Substitutions in a minibinder against a Hymenobacter DUF3630 family protein

The target is a DUF3630 family protein from Hymenobacter, possibly a single domain of it.

Target sequence: MQIDFIEPWAAVGGEQASIEEELRRELSSDNALYGINLRALGRRVDCDDVLFETLSENVNFRLALVHLTWSGMAELRLWPSTKLFANTEEFVTQMLMDAQGYNS

Starting binder sequence: MEREREREKLRRRRLRLRSRAISFFERFLALYFEYREQGEDFSDPEVREELRDLFNRFLDALEEFLAVQ

The predicted pose of the binder on its target:
Amino acid sequence: MQIDFIEPWAAVGGEQASIEEELRRELSSDNALYGINLRALGRRVDCDDVLFETLSENVNFRLALVHLTWSGMAELRLWPSTKLFANTEEFVTQMLMDAQGYNS
Amino acid sequence: MEREREREKLRRRRLRLRSRAISFFERFLALYFEYREQGEDFSDPEVREELRDLFNRFLDALEEFLAVQ
Repeated sequence: MQIDFIEPWAAVGGEQASIEEELRRELSSDNALYGINLRALGRRVDCDDVLFETLSENVNFRLALVHLTWSGMAELRLWPSTKLFANTEEFVTQMLMDAQGYNS
Repeated sequence: MEREREREKLRRRRLRLRSRAISFFERFLALYFEYREQGEDFSDPEVREELRDLFNRFLDALEEFLAVQ
């Protein structure tokens, strides 16, 4: 999957493994993303939001925006907070909104 | 041009740290009011520790933000 990120979104670089490892640490068995095979694609430079793609065919979403806490441990309740997208176009709408807020 | 890139990297780091601190404080308030709506009297030490942990994470994030100033 390829997405042309615009600021404040940027493609993950050498930090991909660290981000994916942190997500695994933060997800409890109660989280909807628990056990789903996810790959980091992009992240915001101005906050802890990360975009993941699902590598599984049997889920009803293609992308997940996750607000990492960087606690290094399993989170409770609804954290890390997550927004799911069925396709790239839904995320692009979010990214354009984020760009507007970042520049204002 | 190298100085300009360094200033932008610092600015972005300050924004991330500020966002992190605000996020933890907002989570602390949200959790507190959720418990209040449930009729919590805060005698349960696990409830108090949960709230304390969020506030300490806010304080840690705030200190990190201030150190980058």

All structures and binding outcomes here come from prediction, and none has been measured.

Round 1 takes the starting binder as the template, meaning the best design so far, and makes S43F. Binder Ser43 lies in a loop and has no lasting contact with the target. The variant's predicted affinity is about the same as the template's. Phe43 makes no steady contact either, which probably explains the indifference. The template stays.

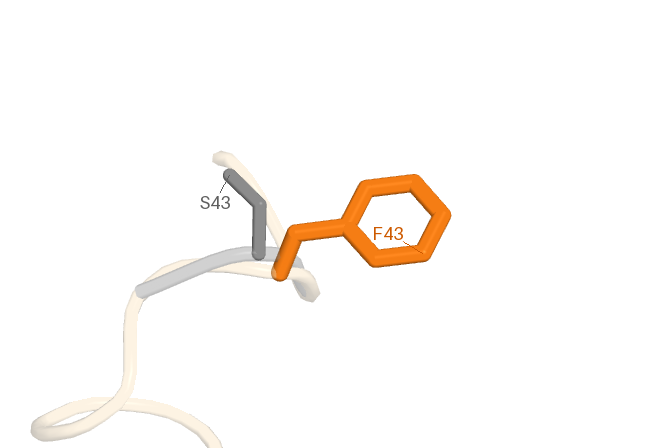
S43F, with no target residue near enough to draw; in close-ups the old side chain is gray, the new one orange and target residues blue. Throughout, dashed lines are the polar contacts of just the one model drawn; the discussion ignores those that don't recur across predictions.

Round 2 makes R16L/R20F/R57L. On binder helix 1, Arg16 lies against target Val45, Asp46 and Cys47 and hydrogen-bonds to their stretch of backbone, while Arg20 forms a salt bridge with target Asp48. Arg57, on helix 2, pairs with target Glu75. Predicted recognition of the target is far poorer, and the variant cannot be placed reliably. Putting hydrophobic side chains opposite an acidic surface is a plausible cause, though no single substitution can be blamed.

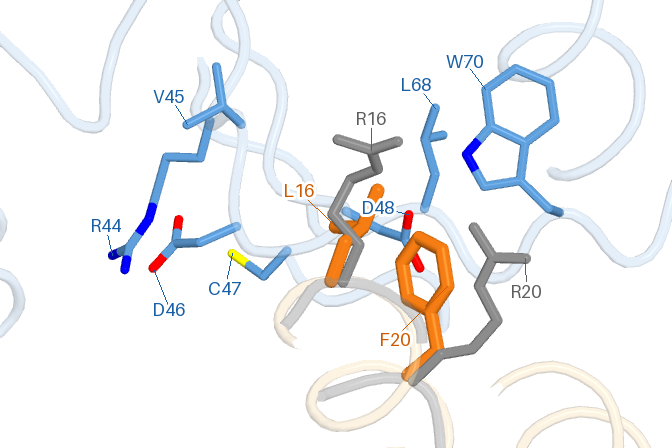
R16L and R20F laid onto the template's pose, with target Val45, Asp46, Cys47, Asp48 and Trp70.

Round 3 makes R16V alone, replacing the arginine that runs along target Val45 to Cys47. The variant is predicted to perform on par with the template, which is retained. Val16 keeps only a contact with Asp46, so the arginine's hydrogen bonds and long reach appear dispensable.

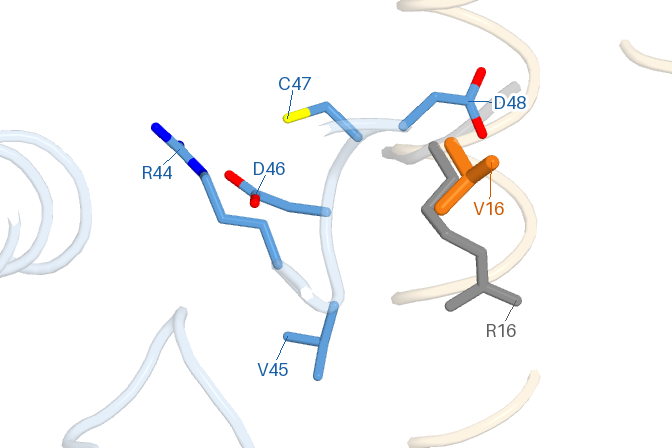
R16V beside the target loop from Arg44 to Asp48.

Round 4 makes E8H/R11S/R20Q on helix 1. Binder Glu8 sits near the like-charged target Glu7, Arg11 hydrogen-bonds to target Tyr102, and Arg20 pairs with Asp48. The computed outcome is a large loss of engagement, with no dependable binding position. Glutamine cannot form the salt bridge to Asp48, and its loss is a suspect shared with round 2, although the other substitutions may contribute.

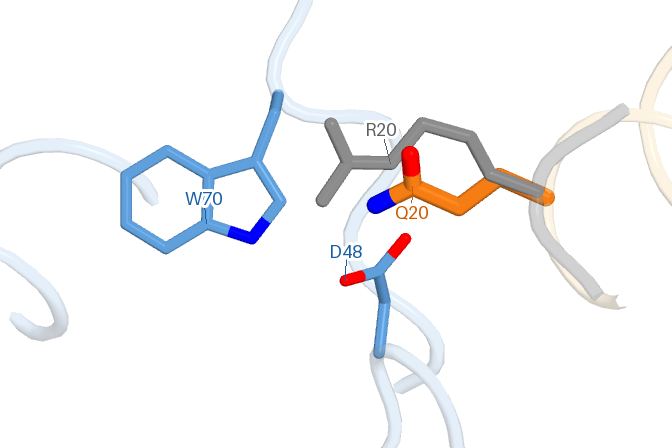
R20Q laid onto the template's pose, with target Asp48 and Trp70.

Round 5 makes R16F/R20K/L31W. Besides the arginines facing the target's Val45 to Asp48 loop, this replaces binder Leu31, which rests against target Arg77. The variant is predicted to be a much weaker binder, and its placement is uncertain. Lysine keeps the charge at position 20, so charge there does not secure binding on its own. Either the arginine's shape matters or the new aromatic groups fit badly.

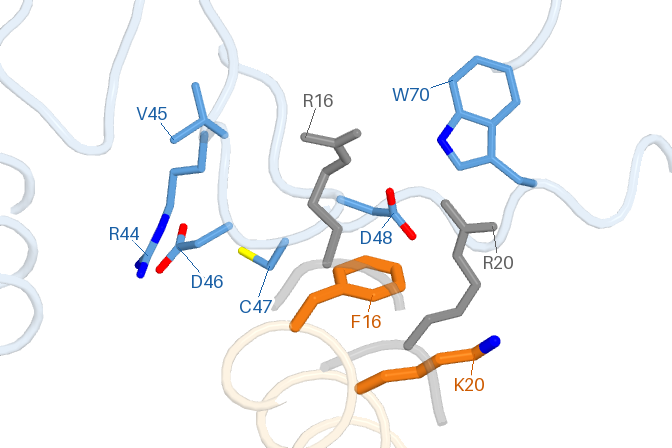
R16F and R20K with target Arg44 to Asp48 and Trp70.

Round 6 makes R11Q, removing the binder arginine that hydrogen-bonds to target Tyr102. Between template and variant, neither is the better predicted binder. Gln11 has no steady partner, and binder Phe24 also loses touch with target Thr69. Both contacts therefore seem to contribute little, and the template stands.

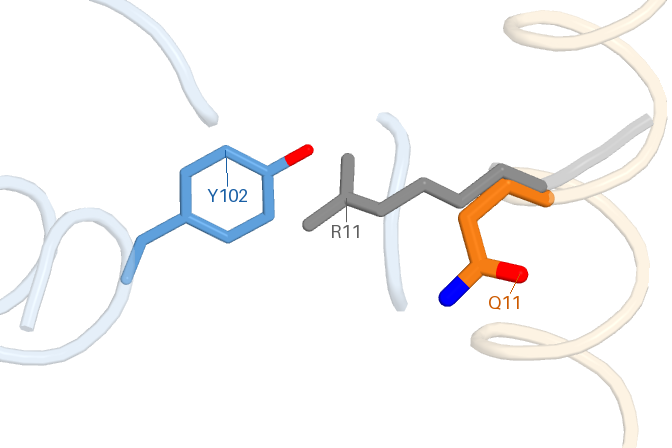
R11Q with target Tyr102.

Round 7 makes R12M/L15I/R16H. Binder Arg12 forms a salt bridge with target Glu7 and leans on Val45, Leu15 touches Asp46, and Arg16 follows the same target loop. Predicted affinity is lower than the template's, and no trustworthy complex emerges. Since position 16 tolerates valine, the lost Glu7 pairing is a reasonable suspect, but isoleucine or histidine could also be at fault.

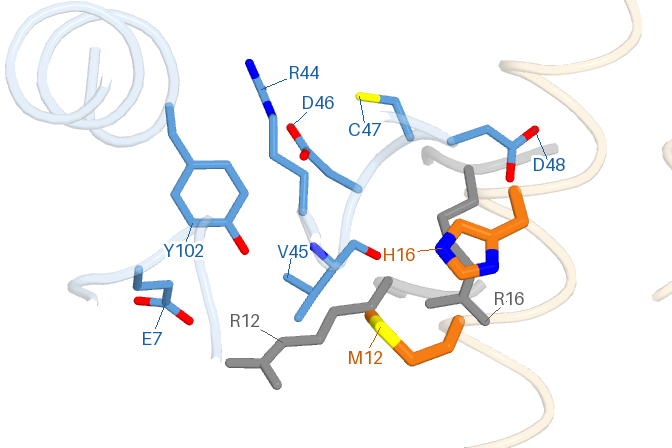
R16H and R12M with target Glu7, Arg44 to Asp48 and Tyr102.

Round 8 makes F24R/S43F/E50N. Binder Phe24 rests on target Thr69, Ser43 has no partner, and Glu50 on helix 2 forms a salt bridge with target Arg77. Modelled recognition is better, and this variant becomes the template. Arg24 hydrogen-bonds to the backbone of target Thr69 and Trp70, while Phe43 and Asn50 make no steady contact. Binder Arg27 settles against Thr69 and Ala30 against target Trp79, and binder Tyr35 loses its hydrogen bond to Arg77. S43F was neutral alone, so the gain probably comes from position 24, position 50 or both.

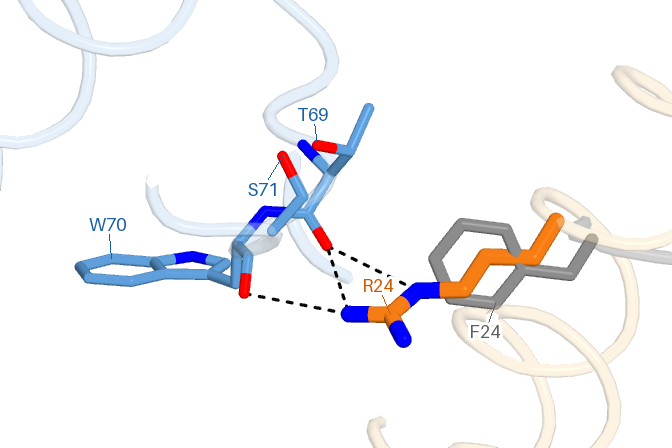
F24R with target Thr69, Trp70 and Ser71.

Round 9 makes R16E. In the new template, binder Arg16 still hydrogen-bonds to the target backbone at Val45 and Asp46 and touches Cys47. The variant is predicted to perform far worse. Glu16 keeps the backbone bond to Asp46 and finds a salt bridge with target Arg43, but it also lies close to Asp48. Neutral valine was acceptable here, so repulsion from this acidic loop likely outweighs the new pairing.

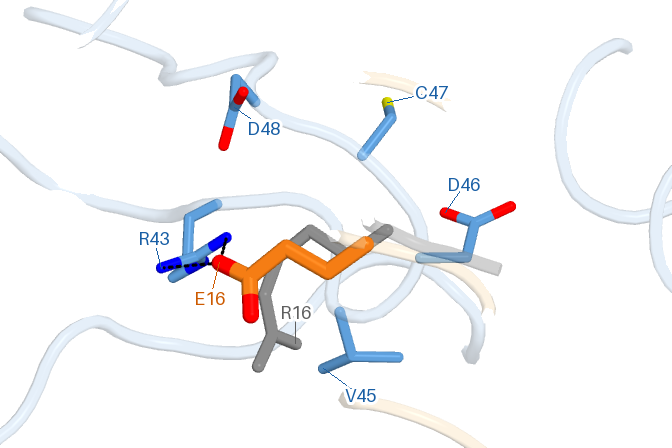
R16E with target Arg43, Val45, Asp46, Cys47 and Asp48.

Round 10 makes R20K/N50K. Binder Arg20 pairs with target Asp48 and lies against Trp70, whereas Asn50 has no regular partner. The predicted result is a large loss, leaving the binder without a well-defined position. Arginine's flat guanidinium group can both bond to a carboxylate and rest on an aromatic ring, which lysine may reproduce poorly. Lys50 could also be repelled by target Arg77, so the cause remains open.

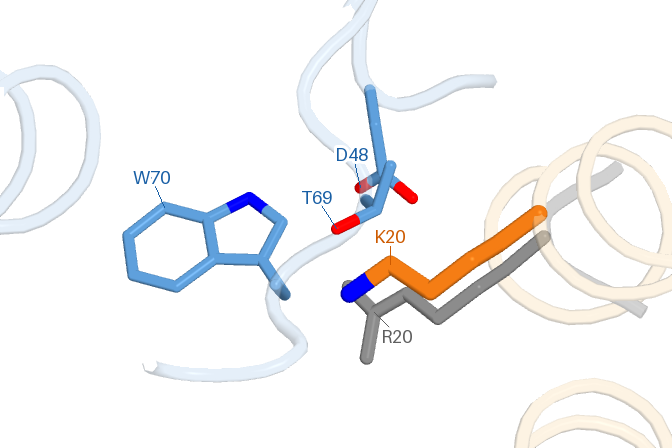
R20K laid onto the template's pose, with target Asp48, Thr69 and Trp70.

Round 11 makes R24I/A30E. Binder Arg24 bonds to the backbone of target Thr69 and Trp70, and Ala30 touches Trp79. The variant is a stronger predicted binder and takes over as the template. Ile24 has no steady contact, but Glu30 both lies against Trp79 and hydrogen-bonds to it, and binder Leu54 now reaches the same ring. A carboxylate is a good acceptor for the indole NH, so a closer hold on Trp79 may explain the gain, although neither substitution is tested alone. The Arg24 hydrogen bonds appear unnecessary.

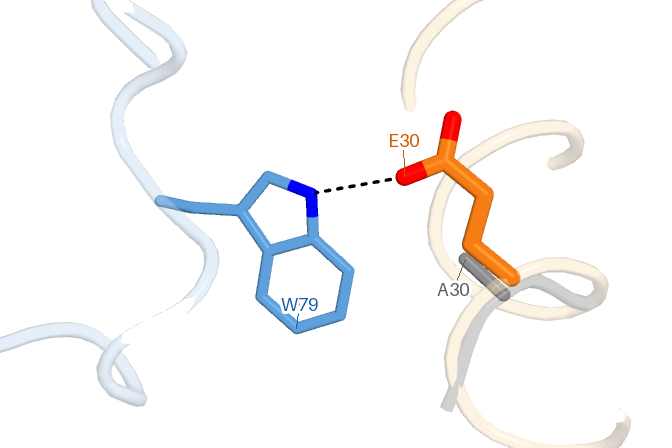
A30E with target Trp79.

Round 12 makes R11F, at a binder arginine that now only grazes target Tyr102. The template is the better predicted binder of the two and is kept. Phe11 grazes Tyr102 just as lightly, and the distant hydrogen bond from binder Glu30 to Trp79 disappears. Glutamine was tolerated earlier, so this position may prefer a polar side chain, but the local contacts do not explain the drop.

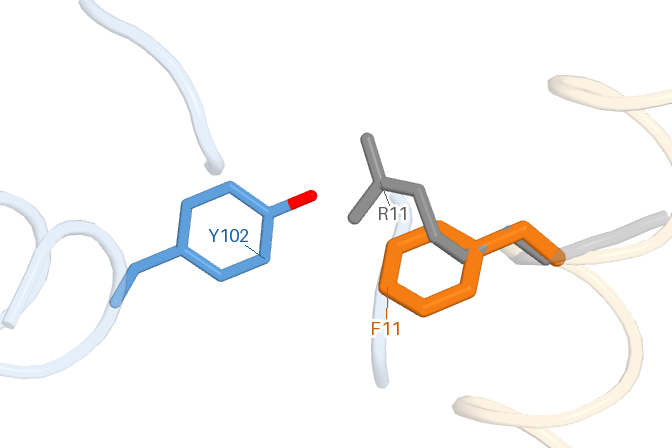
R11F with target Tyr102.

Round 13 makes S23D/R27Q/L54Y. Binder Ser23 hydrogen-bonds to His67 on a target strand, Arg27 lies across Thr69 and Trp79, and Leu54 touches Trp79. Computed affinity falls far below the template's. Asp23 keeps the His67 bond, Gln27 touches Trp79 but not Thr69, and Tyr54 hydrogen-bonds to target Glu75 while contacting Leu76 and Trp79. The added contacts do not make up the loss. Removing a positive charge and adding a negative one near an acidic surface may be the cost, though the effects cannot be separated.

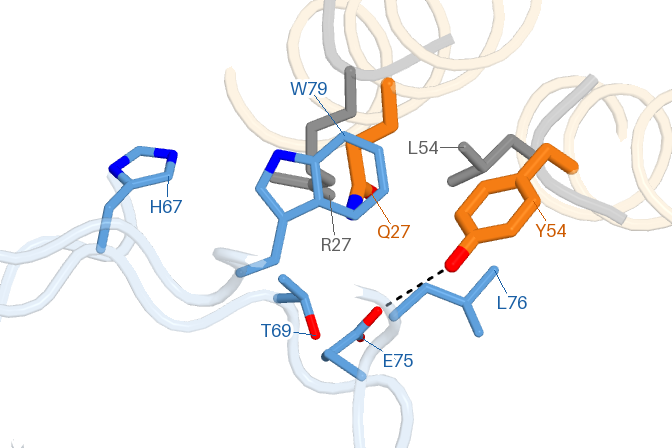
R27Q and L54Y with target His67, Thr69, Glu75, Leu76 and Trp79.

Round 14 makes L31K/E34D. Binder Leu31 brushes target Leu76 and Trp79, and Glu34 forms a salt bridge with Arg77. Recognition is predicted to be much poorer. Asp34 preserves the salt bridge, but Lys31 brings a positive charge close to Arg77, and a contact between binder Asn50 and Leu76 is lost. Repulsion at a formerly hydrophobic spot is the likelier explanation, although the shorter acid is not cleared.

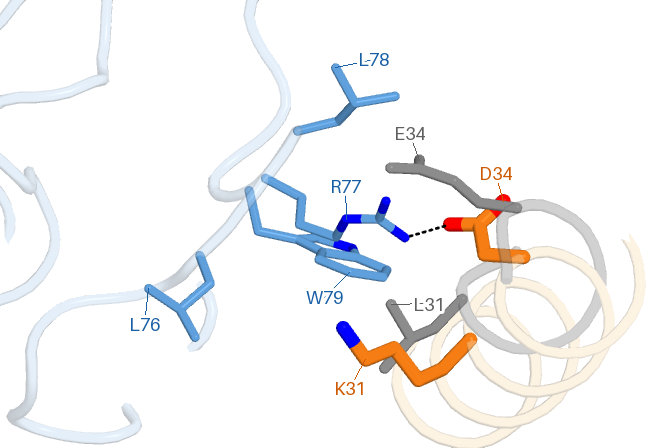
L31K and E34D with target Leu76, Arg77, Leu78 and Trp79.

Round 15 makes R57K, at the helix 2 arginine paired with target Glu75. In the prediction, the variant performs worse than the template. Lys57 makes no steady contact, and the binder's Glu34 salt bridge to Arg77 and Asn50 contact with Leu76 also go, while Arg11 regains its bond to Tyr102. The charge is unchanged, so arginine's reach and bonding geometry probably help hold this target loop.

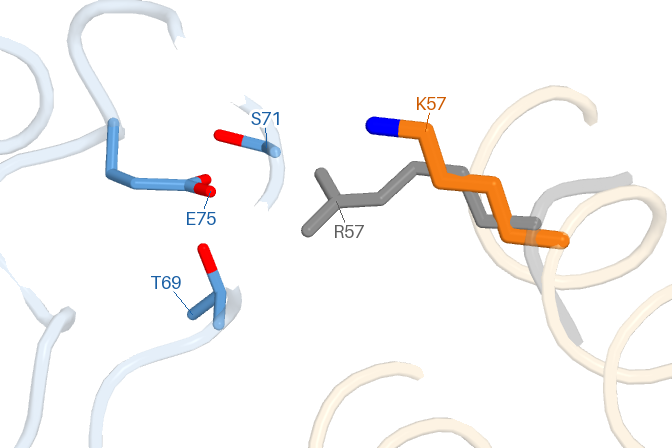
R57K with target Thr69, Ser71 and Glu75.

Round 16 makes R16I/R20W/R27H. These binder arginines contact, in order, target Val45 to Cys47, Asp48, and Thr69 with Trp79. The predicted effect on engagement is a large loss, and the model finds no convincing placement. Stripping so much positive charge from helix 1 probably spoils its match to the acidic target face. Once again, Arg20 is among the residues removed.

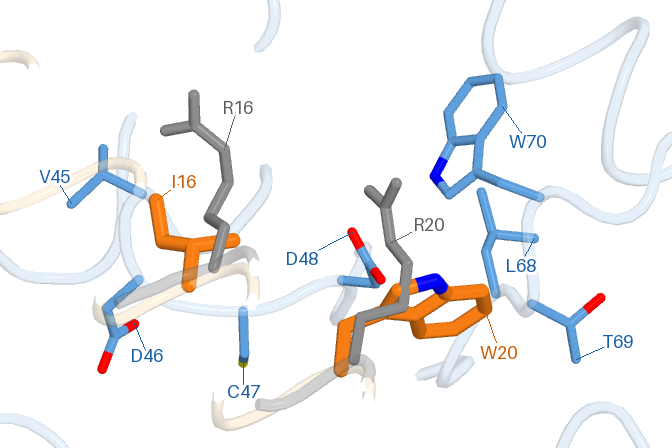
R16I and R20W laid onto the template's pose, with target Val45 to Asp48 and Leu68 to Trp70.

Round 17 makes I24N. Binder Ile24 has no persistent contact with the target. The variant is predicted to bind more strongly and becomes the template. Asn24 has no steady contact either, and the only gain is the distant hydrogen bond from binder Arg11 to Tyr102. A polar side chain may suit an exposed position better than isoleucine does, but the contacts offer no clear explanation.

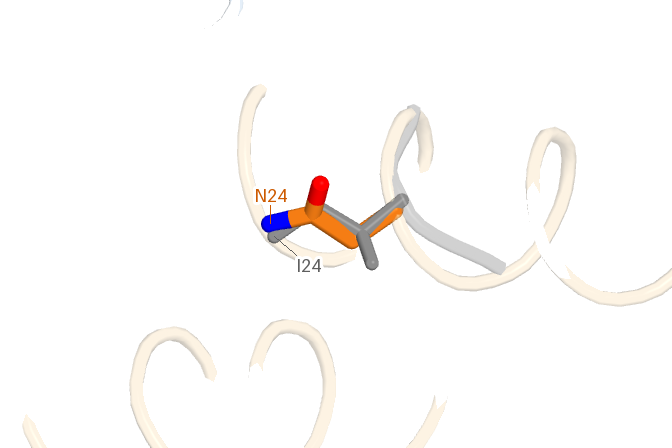
I24N, with no target residue near enough to draw.

Round 18 makes R12Q/R27V/F43G. Binder Arg12 pairs with target Glu7 and touches Val45, Arg27 spans Thr69 and Trp79, and Phe43 has no partner. Of the two designs, the template is the better predicted binder. Gln12 keeps Val45 and hydrogen-bonds to Glu7 and Tyr102, Val27 touches only Trp79, and Gly43 makes no steady contact. Binder Glu26 reaches Trp79, but Leu31 and Leu54 lose it, and Asn50 leaves Leu76. The lost salt bridge and looser packing may both count, and glycine could also make the binder's loop more flexible.

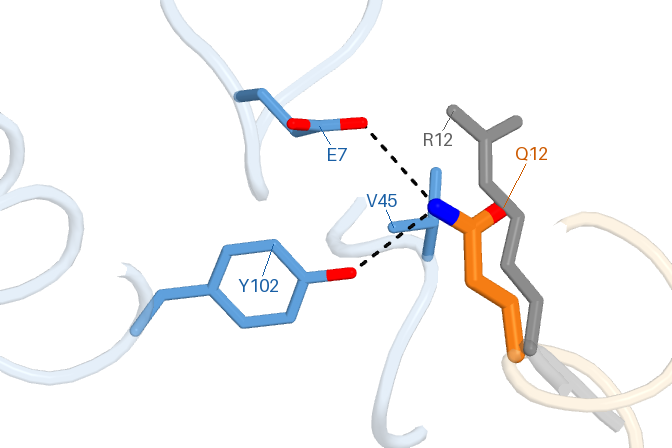
R12Q with target Glu7, Val45 and Tyr102.

The best design overall is the round 17 variant, which differs from the start by F24N/A30E/S43F/E50N. It is predicted to bind far better than the starting binder, and its interface is modelled with confidence.

Final binder sequence: MEREREREKLRRRRLRLRSRAISNFERFLELYFEYREQGEDFFDPEVRENLRDLFNRFLDALEEFLAVQ

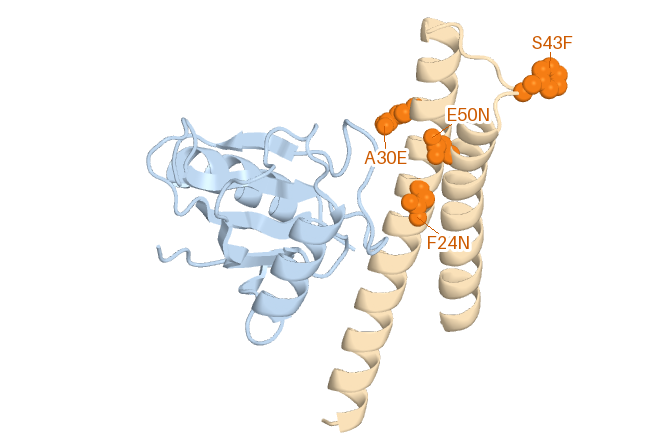
The final complex, with the target pale blue, the binder pale orange and side chains that differ from the start as orange spheres.

For this target, the predictions favor a binder that sets arginines against the acidic loop residues: Arg12 at Glu7, Arg20 at Asp48 and Trp70, and Arg57 at Glu75. Only Arg57 is tested alone, and lysine does not replace it. Every variant lacking Arg20 fares far worse, though each carries other substitutions too. Binder position 16 accepts arginine or valine, but an acid there should be avoided.

Around target Trp79, the predictions favor close packing from binder Arg27, Leu31 and Leu54, with Glu30 as a hydrogen-bond acceptor. Nearby, the best design keeps binder Glu34 paired with target Arg77 and Ser23 bonded to His67. Variants with lysine at binder position 31 or 50, near Arg77, fare badly, so positive charge there looks risky. At the edges, the predictions prefer arginine or glutamine to phenylalanine at position 11 and asparagine to isoleucine at position 24, while loop position 43 takes serine or phenylalanine equally well.